# A nanobody against a Rieske iron-sulfur protein

The target is a Rieske (2Fe-2S) protein from an Acidobacteriota bacterium, possibly a single domain of it. The binder is a 116-residue nanobody, and both chains are numbered sequentially, without an antibody numbering scheme.

Target sequence: MFMRFFFPRALFEPSTICDLGPPSDYLLGVSDRFKQKCRIYVVREPTRIFAIFAKCTHLGCTPDWKPSENKFKCPCHGSGYTPEGINFEGPAPRPMDRAHIEIDSSGRMIADTSRLYSWYKSQGGKDEFEEPGAYIQV

Starting design: QVQLQESGGGLVQAGGSLRLSCVASGRTISDNISVWFRQAPGKERKFVAAIGEGVTLYAESVKGRFTISRDNAKNTVHLQMNSLKPEDTAVYYCHSRDPDTEEGYWGKGTQVTVSS

Folding the sequences together gives this model.
């Protein structure tokens, strides 16, 4: 009996899943460690960690983190965002979305960019940043 | 031409409260995303709170102590600051951005000083 039918978990994971490692790997502030691999920025605050999906809400370019200016800056049309991803400069119409994040059984943070949480100004308003899965309590 | 003017800053003892106002003249800001920032001497401006249509967001350091609100009839955004700490000492700036026209405006700032 061959066990070829039991593949490593990585072979069946969607490209949207990102293993961020344990919360203890992160200092306060913005980490760009997973920008290239997963298109996310990890943000650690004193009591929570969340993942910003690095897609500018104007036309979908990837904003850069500028630590000396304490902001994200989109290279395409100059949109600026706070470290929390809140738009305040240029054409972006709303904050960047946040990716789902949870701690797995091994104590590692797992982000899922197929599940986004949004803060919209549209009809009725939408504030998903406080929903379960939009952050990890630390 | 739009101008934003902050008011309501001042000197207050730790544990006290202040209410900041940001009044817009020229265009209405009722549909804008409005943001309070603060800047301590020698430091970068930091996000404090944001208000859009029916939604609010707060920096972790002020959550539960500060409340952002909007009075559309007076074209004004407020920041109610309770349980103030010396760490809240800064110049507070109002920013408001029209998402349809992409125009953004800054106020001149109002000083808040919290003594221990």
């Amino acid at each position: 009996m061959f066990m070829r039918f039991f593949f490593p978990r990585a072979l069946f994971e969607p490209s949207t899943i990102c293993d961020l490692g344990p919360p203890s790997d992160y200092l306060l502030g913005v980490s760009d460690r997973f920008k290239q691999k997963c298109r996310i920025y990890v943000v650690r605050e004193p009591t929570r960690i969340f993942a910003i999906f690095a897609k500018c809400t104007h036309l979908g370019c990837t904003p850069d983190w500028k630590p000396s200016e304490n902001k994200f800056k989109c290279p395409c049309h100059g949109s600026g965002y706070t470290p929390e991803g809140i738009n305040f400069e240029g054409p972006a119409p709303r904050p960047m979305d946040r990716a789902h994040i949870e701690i797995d059984s091994s104590g590692r943070m797992i982000a899922d960019t197929s599940r986004l949480y949004s803060w919209y100004k549209s009809q009725g308003g939408k504030d998903e940043f406080e929903e379960p899965g939009a952050y990890i309590q630390v | 031409q739009v101008q934003l003017q902050e008011s309501g800053g001042g000197l207050v003892q730790a544990g006290g409260s202040l209410r900041l106002s940001c009044v817009a003249s020229g265009r209405t800001i009722s549909d804008n995303i409005s943001v309070w920032f603060r800047q301590a001497p020698g430091k970068e401006r930091k996000f404090v709170a944001a208000i859009g249509e029916g939604v609010t967001l707060y920096a972790e350091s002020v959550k539960g102590r500060f409340t952002i609100s909007r009075d559309n009839a007076k074209n004004t955004v407020h920041l109610q600051m309770n349980s103030l700490k010396p760490e809240d000492t800064a110049v507070y700036y109002c920013h408001s951005r029209d998402p349809d026209t992409e125009e953004g405006y800054w106020g001149k700032g109002t000083q808040v000083t919290v003594s221990s």

The site consists largely of loops. The starting design's CDR3 lies along the target's Phe88 to Ala92, while CDR1 and CDR2 meet the target's Trp119. Framework residues cover the target's Thr82, Ile86 and Phe88 and reach a charged patch around Arg48 and Glu130. All structures and binding effects described here are computed, not measured.

## Trial 1: L57R

Predicted binding deteriorates after L57R. In CDR2, Leu57 rests against the target's Ile86 and Phe129, whereas the arginine variant cannot be placed reliably on the target. A long, charged side chain probably fits poorly between these nonpolar neighbours. Leucine stays.

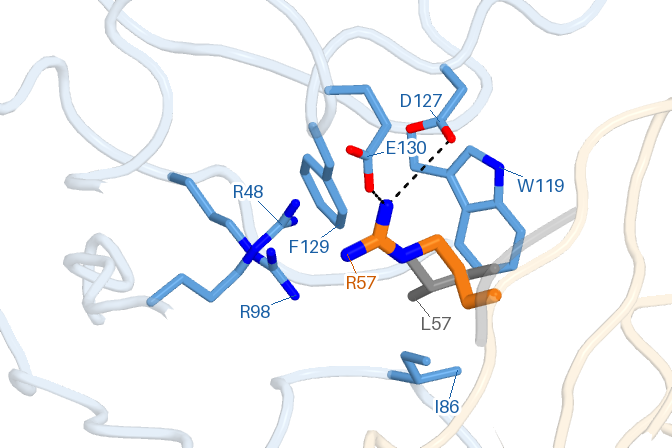
L57R near the target's Ile86, Trp119 and Phe129, with the old side chain gray, the new one orange and target residues blue. The close-ups each come from a single predicted structure, whose polar contacts are dashed; the discussion ignores those that don't recur across predictions.

## Trial 2: P99L

P99L leaves the predicted affinity essentially unaltered. Pro99 in CDR3 only grazes the target's Lys121, and leucine instead leans on the target's Pro93. The new nonpolar contact brings no evident benefit, so proline is kept.

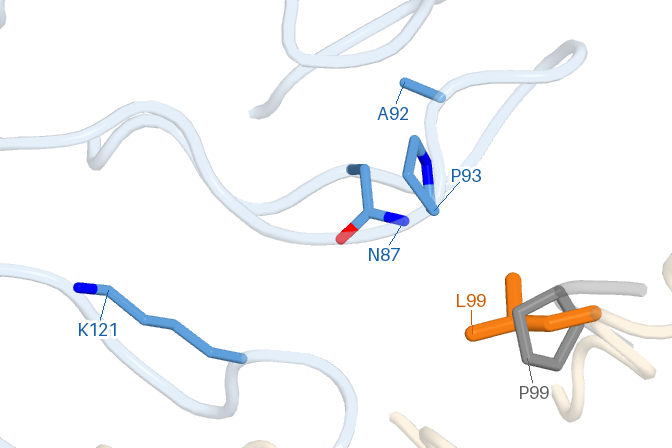
P99L with the target's Ala92, Pro93 and Lys121.

## Trial 3: A50S

With A50S applied, binding is expected to be reduced. Ala50 in CDR2 lightly touches the target's Ile86 and Trp119, and the serine variant has no dependable bound arrangement. A hydroxyl in these nonpolar surroundings may give up water without finding a hydrogen-bond partner. Alanine remains.

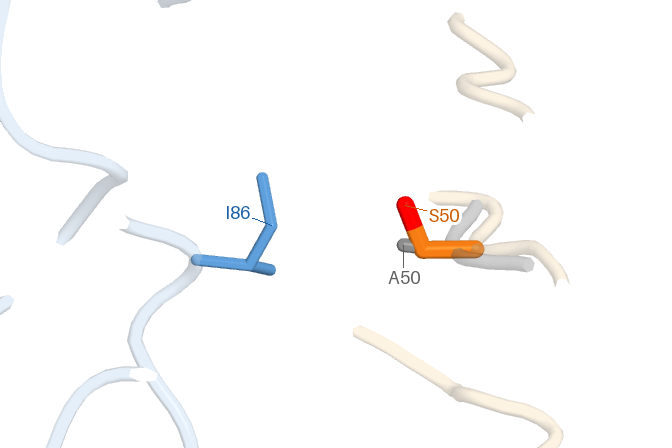
A50S beside the target's Ile86.

## Trial 4: I33M

I33M appears to improve binding in the model. Ile33 in CDR1 lies against the target's Trp119, and methionine keeps that contact while also reaching the target's Pro95. Its longer, unbranched chain can plausibly bend to fit both rings. This variant becomes the best design so far.

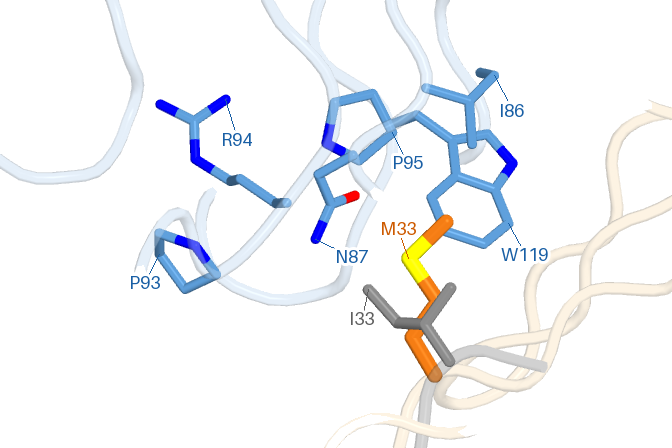
I33M with the target's Pro93, Pro95 and Trp119.

## Trial 5: V55F

With V55F, the binder is predicted to bind far less avidly. Val55 in CDR2 sits among the target's Trp119, Lys126 and Asp127. Phenylalanine yields no credible complex, which suggests that a space suited to compact valine cannot take an aromatic ring. The substitution is dropped.

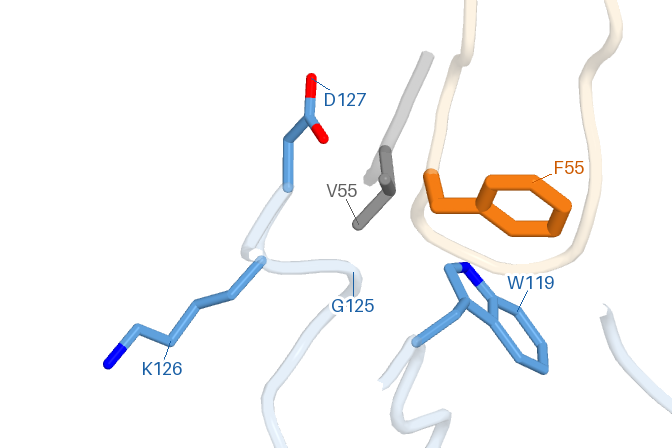
V55F among the target's Trp119, Gly125, Lys126 and Asp127.

## Trial 6: M33W

Computed binding deteriorates sharply after M33W. Methionine spans the target's Pro95 and Trp119, but with tryptophan the binder's position becomes uncertain. The earlier gain probably depends on a slender, adaptable chain, for which a broad, rigid indole is a poor substitute. Met33 is retained.

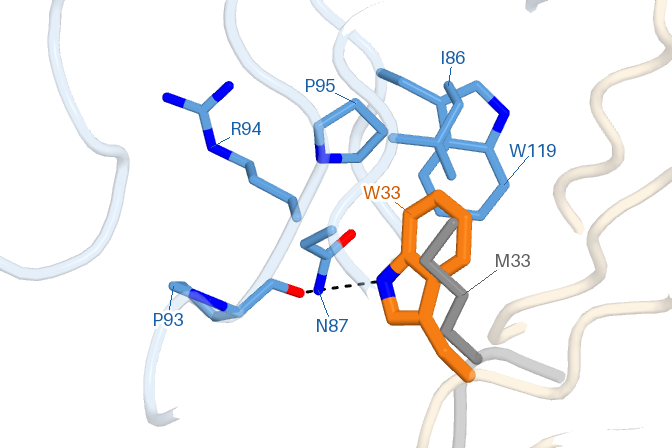
M33W with the target's Ile86, Pro95 and Trp119.

## Trial 7: L57W

The predicted affinity for L57W is severely compromised. In the best design so far, Leu57 contacts the target's Ile86, Trp119 and Phe129, and tryptophan gives no trustworthy arrangement. Since both arginine and tryptophan fare poorly, size may be a limit here regardless of charge. Leucine stays.

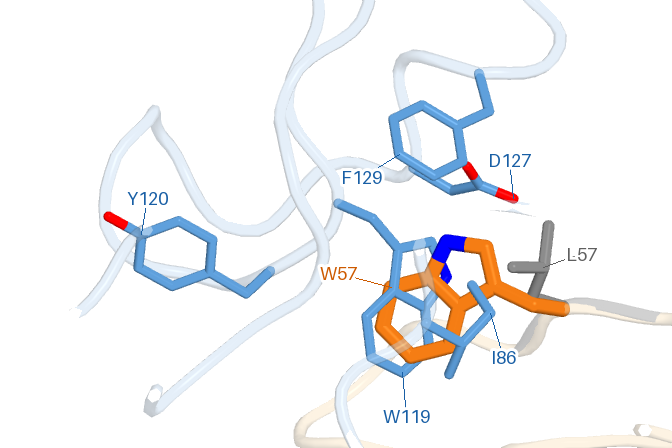
L57W laid onto the earlier design's pose, near the target's Ile86, Trp119 and Phe129.

## Trial 8: G104H

With G104H applied, modelled binding is greatly enhanced. Gly104 in CDR3 has no lasting contact with the target. Histidine lies against the target's Phe88 and Glu89 and hydrogen-bonds to the backbone of its Phe88 and Gly90, while the binder's Arg97 gains contact with the target's Pro93.

A loop can expose backbone groups that would be paired within a helix or sheet. An imidazole offers them polar partners along with a flat surface for packing, a likely reason for the gain. His104 joins Met33 in the best design so far.

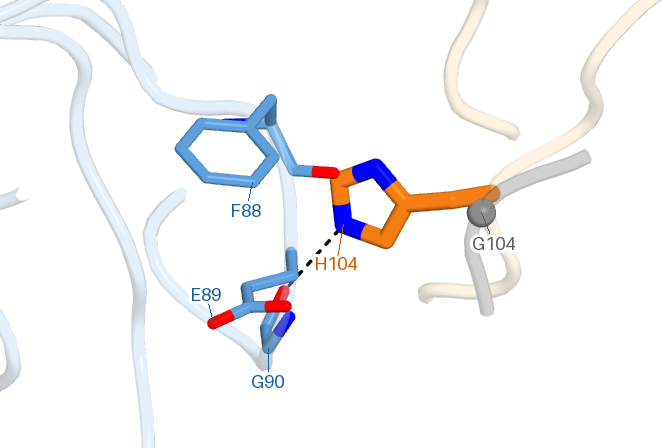
G104H beside the target's Phe88, Glu89 and Gly90.

## Trial 9: N32S

N32S appears to have little effect on computed binding. Asparagine and serine at this CDR1 position both merely brush the target's Tyr120, so shortening the polar side chain changes little. Asn32 is kept.

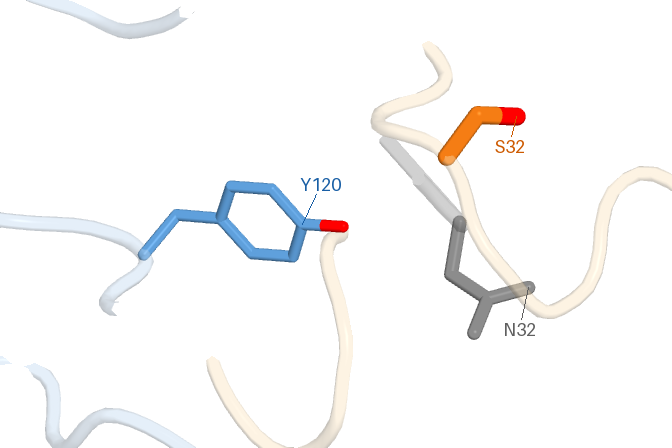
N32S near the target's Tyr120.

## Trial 10: L57T

With L57T, the binder is expected to bind much as before. Threonine keeps leucine's contact with the target's Trp119 but loses those with Ile86 and Phe129. The position apparently tolerates a smaller, somewhat polar residue better than a larger one. With no gain on offer, Leu57 remains.

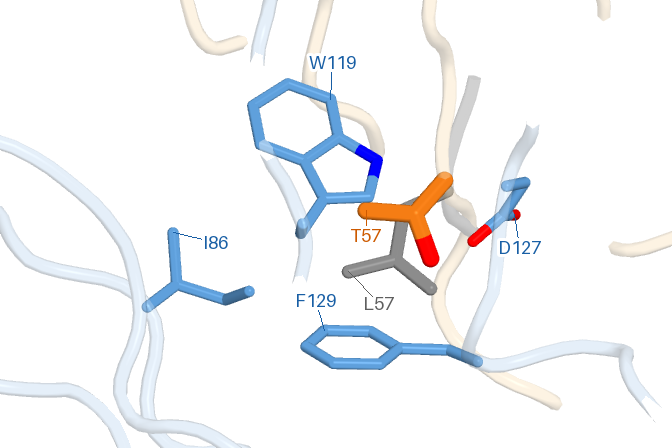
L57T with the target's Ile86, Trp119 and Phe129.

## Trial 11: H104L

Predicted binding weakens after H104L. Leucine still touches the target's Glu89, but it loses histidine's packing against Phe88 and the hydrogen bonds to the backbone of Phe88 and Gly90. Nonpolar bulk alone seems insufficient for this loop, and histidine is retained.

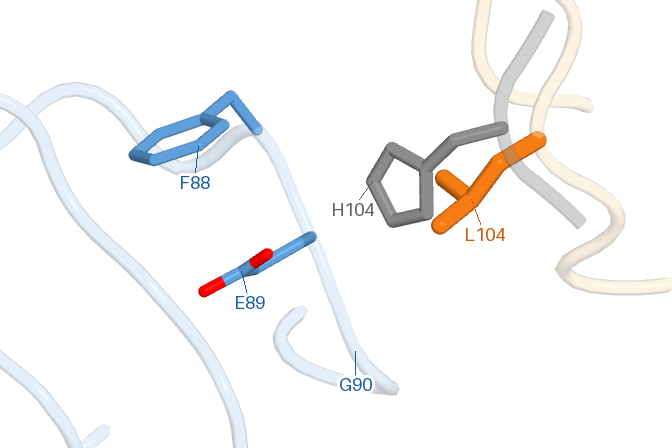
H104L with the target's Phe88, Glu89 and Gly90.

## Trial 12: N32Y

The computed affinity for N32Y is about the same. Asparagine's faint contact with the target's Tyr120 disappears, and tyrosine forms no persistent one of its own. Tolerance of both small and large residues suggests that position 32 is peripheral. The substitution is not adopted.

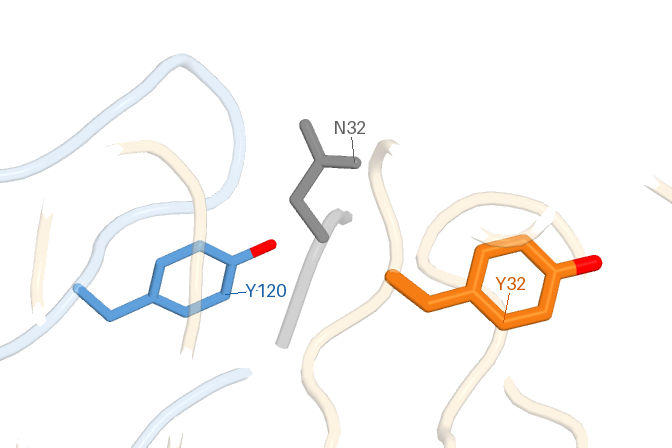
N32Y near the target's Tyr120.

## Trial 13: I51V

With I51V applied, predicted binding is reduced. Both side chains at this CDR2 position only skim the target's Trp119. Elsewhere, the binder's Ala50 loses its packing against Trp119, and its Asp31 gains a backbone hydrogen bond to the target's Lys121. These mixed changes do not clearly explain the decline, although isoleucine may help support the loop. Ile51 stays.

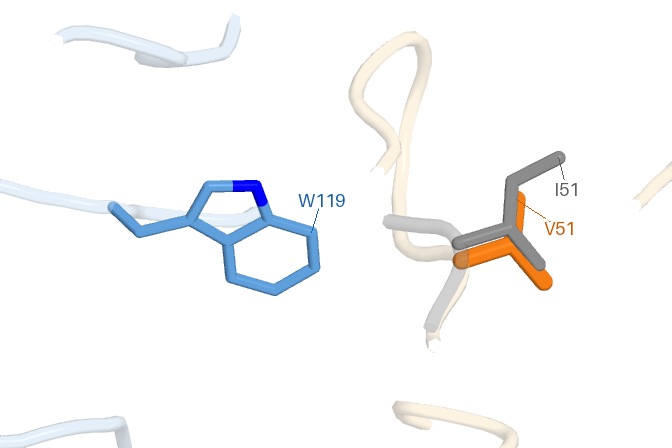
I51V near the target's Trp119.

## Trial 14: H104I

H104I appears to impair binding in the model. Like leucine, isoleucine retains only the contact with the target's Glu89. The binder's Trp106 also comes away from the target's Phe88, and its Arg97 shifts from the target's Pro93 to Pro91, gaining a hydrogen bond to the Gly90 backbone.

Both aliphatic replacements point to the value of histidine, though they do not separate its hydrogen bonding from its flat shape. His104 is kept.

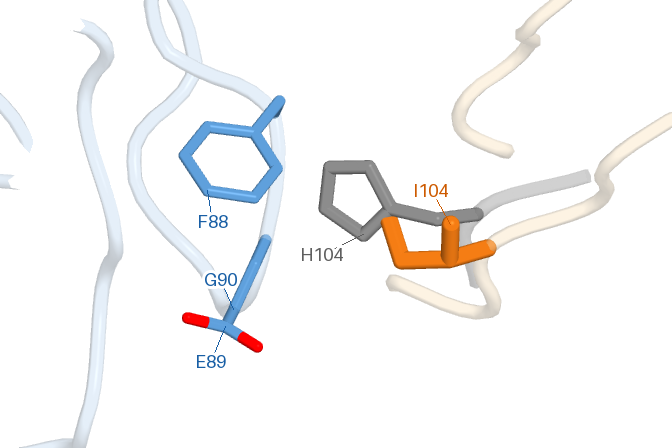
H104I with the target's Phe88, Glu89 and Gly90.

## Trial 15: L57W

With L57W, now in a design carrying His104, the binder is again predicted to bind far less avidly. Leucine's fit against the target's Ile86, Trp119 and Phe129 gives way to an unresolved placement of the binder. The added CDR3 contacts apparently cannot offset excess bulk in CDR2, and leucine remains.

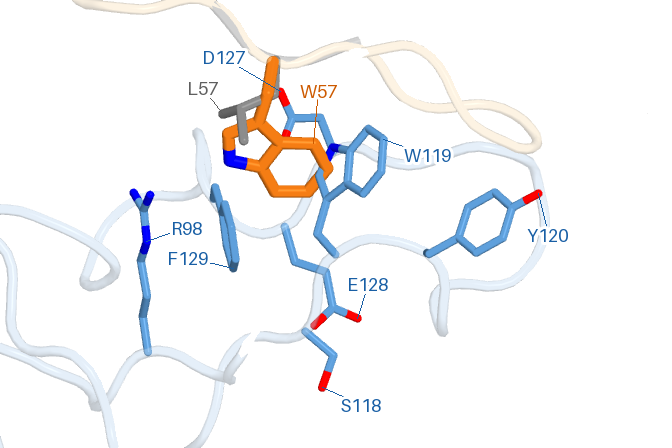
L57W laid onto the earlier design's pose, near the target's Trp119, Asp127 and Phe129.

## Trial 16: G52R

Modelled binding improves greatly after G52R. Gly52 in CDR2 makes only glancing contact with the target's Trp119 and Tyr120, whereas arginine lies against both. The binder's Val55 also gains contact with Tyr120, while its Ala50 loses packing against Trp119.

Arginine's long chain and flat, positive guanidinium group suit aromatic surfaces. No salt bridge appears, so the gain probably comes from covering these rings, perhaps with a cation–π contribution. Arg52 is carried into the best design so far.

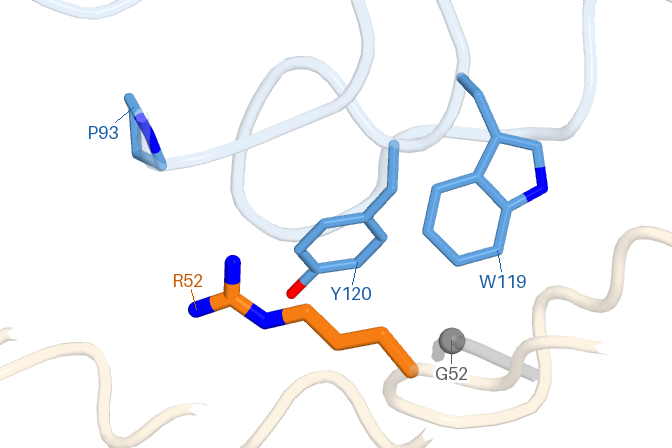
G52R with the target's Pro93, Trp119 and Tyr120.

## Trial 17: R97L

R97L leaves the expected affinity broadly unaltered. Leucine preserves this CDR3 position's contact with the target's Pro93 but gives up arginine's hydrogen bonds to the backbone of Pro91 and Ala92. The binder's His95 also loses its bond to the target's Phe88 backbone, while the binder's Arg45 settles against Phe88. The lost bonds may contribute little, or the new packing may compensate. Arg97 stays.

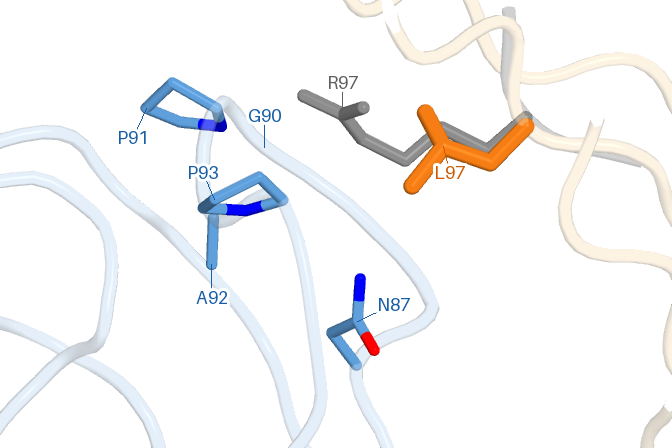
R97L with the target's Gly90, Pro91, Ala92 and Pro93.

## The resulting design

The best design overall is I33M + G52R + G104H. It is predicted to bind far better than the starting design, and its interface is modelled with confidence.

Final design: QVQLQESGGGLVQAGGSLRLSCVASGRTISDNMSVWFRQAPGKERKFVAAIREGVTLYAESVKGRFTISRDNAKNTVHLQMNSLKPEDTAVYYCHSRDPDTEEHYWGKGTQVTVSS

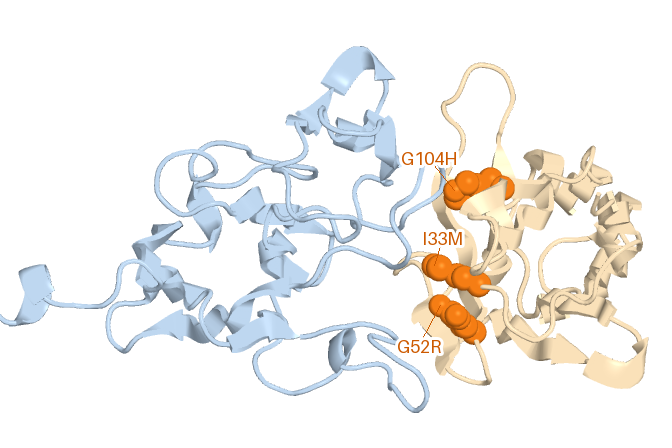
The whole final complex, with the target pale blue, the binder pale orange and side chains that differ from the start as orange spheres.

## What this target wants from a binder

The predictions favor close coverage of two regions. Around the target's Pro95, Trp119 and Tyr120, they favor flexible methionine at binder position 33 and arginine at 52. Along the target's Phe88 to Gly90, they favor histidine at 104, which both packs and hydrogen-bonds to the backbone. Both large predicted gains replace a glycine with a side chain suited to the nearby surface.

The binder's Phe37, Phe47 and Trp106 provide an aromatic platform for the target's Thr82, Ile86 and Phe88. The binder's Glu60 hydrogen-bonds to the target's Thr47, and its Lys63 forms a salt bridge with the target's Glu130. These framework positions are untested, so their individual importance is unknown.

In CDR2, the predictions favor keeping Ala50 and Ile51, compact valine at 55, and a modest side chain such as leucine or threonine at 57. Binder positions 32, 97 and 99 tolerate the substitutions tried. The largest predicted losses come from bulky aromatics at 33, 55 and 57. Arginine at 57, serine at 50, valine at 51, and leucine or isoleucine in place of His104 are also disfavored.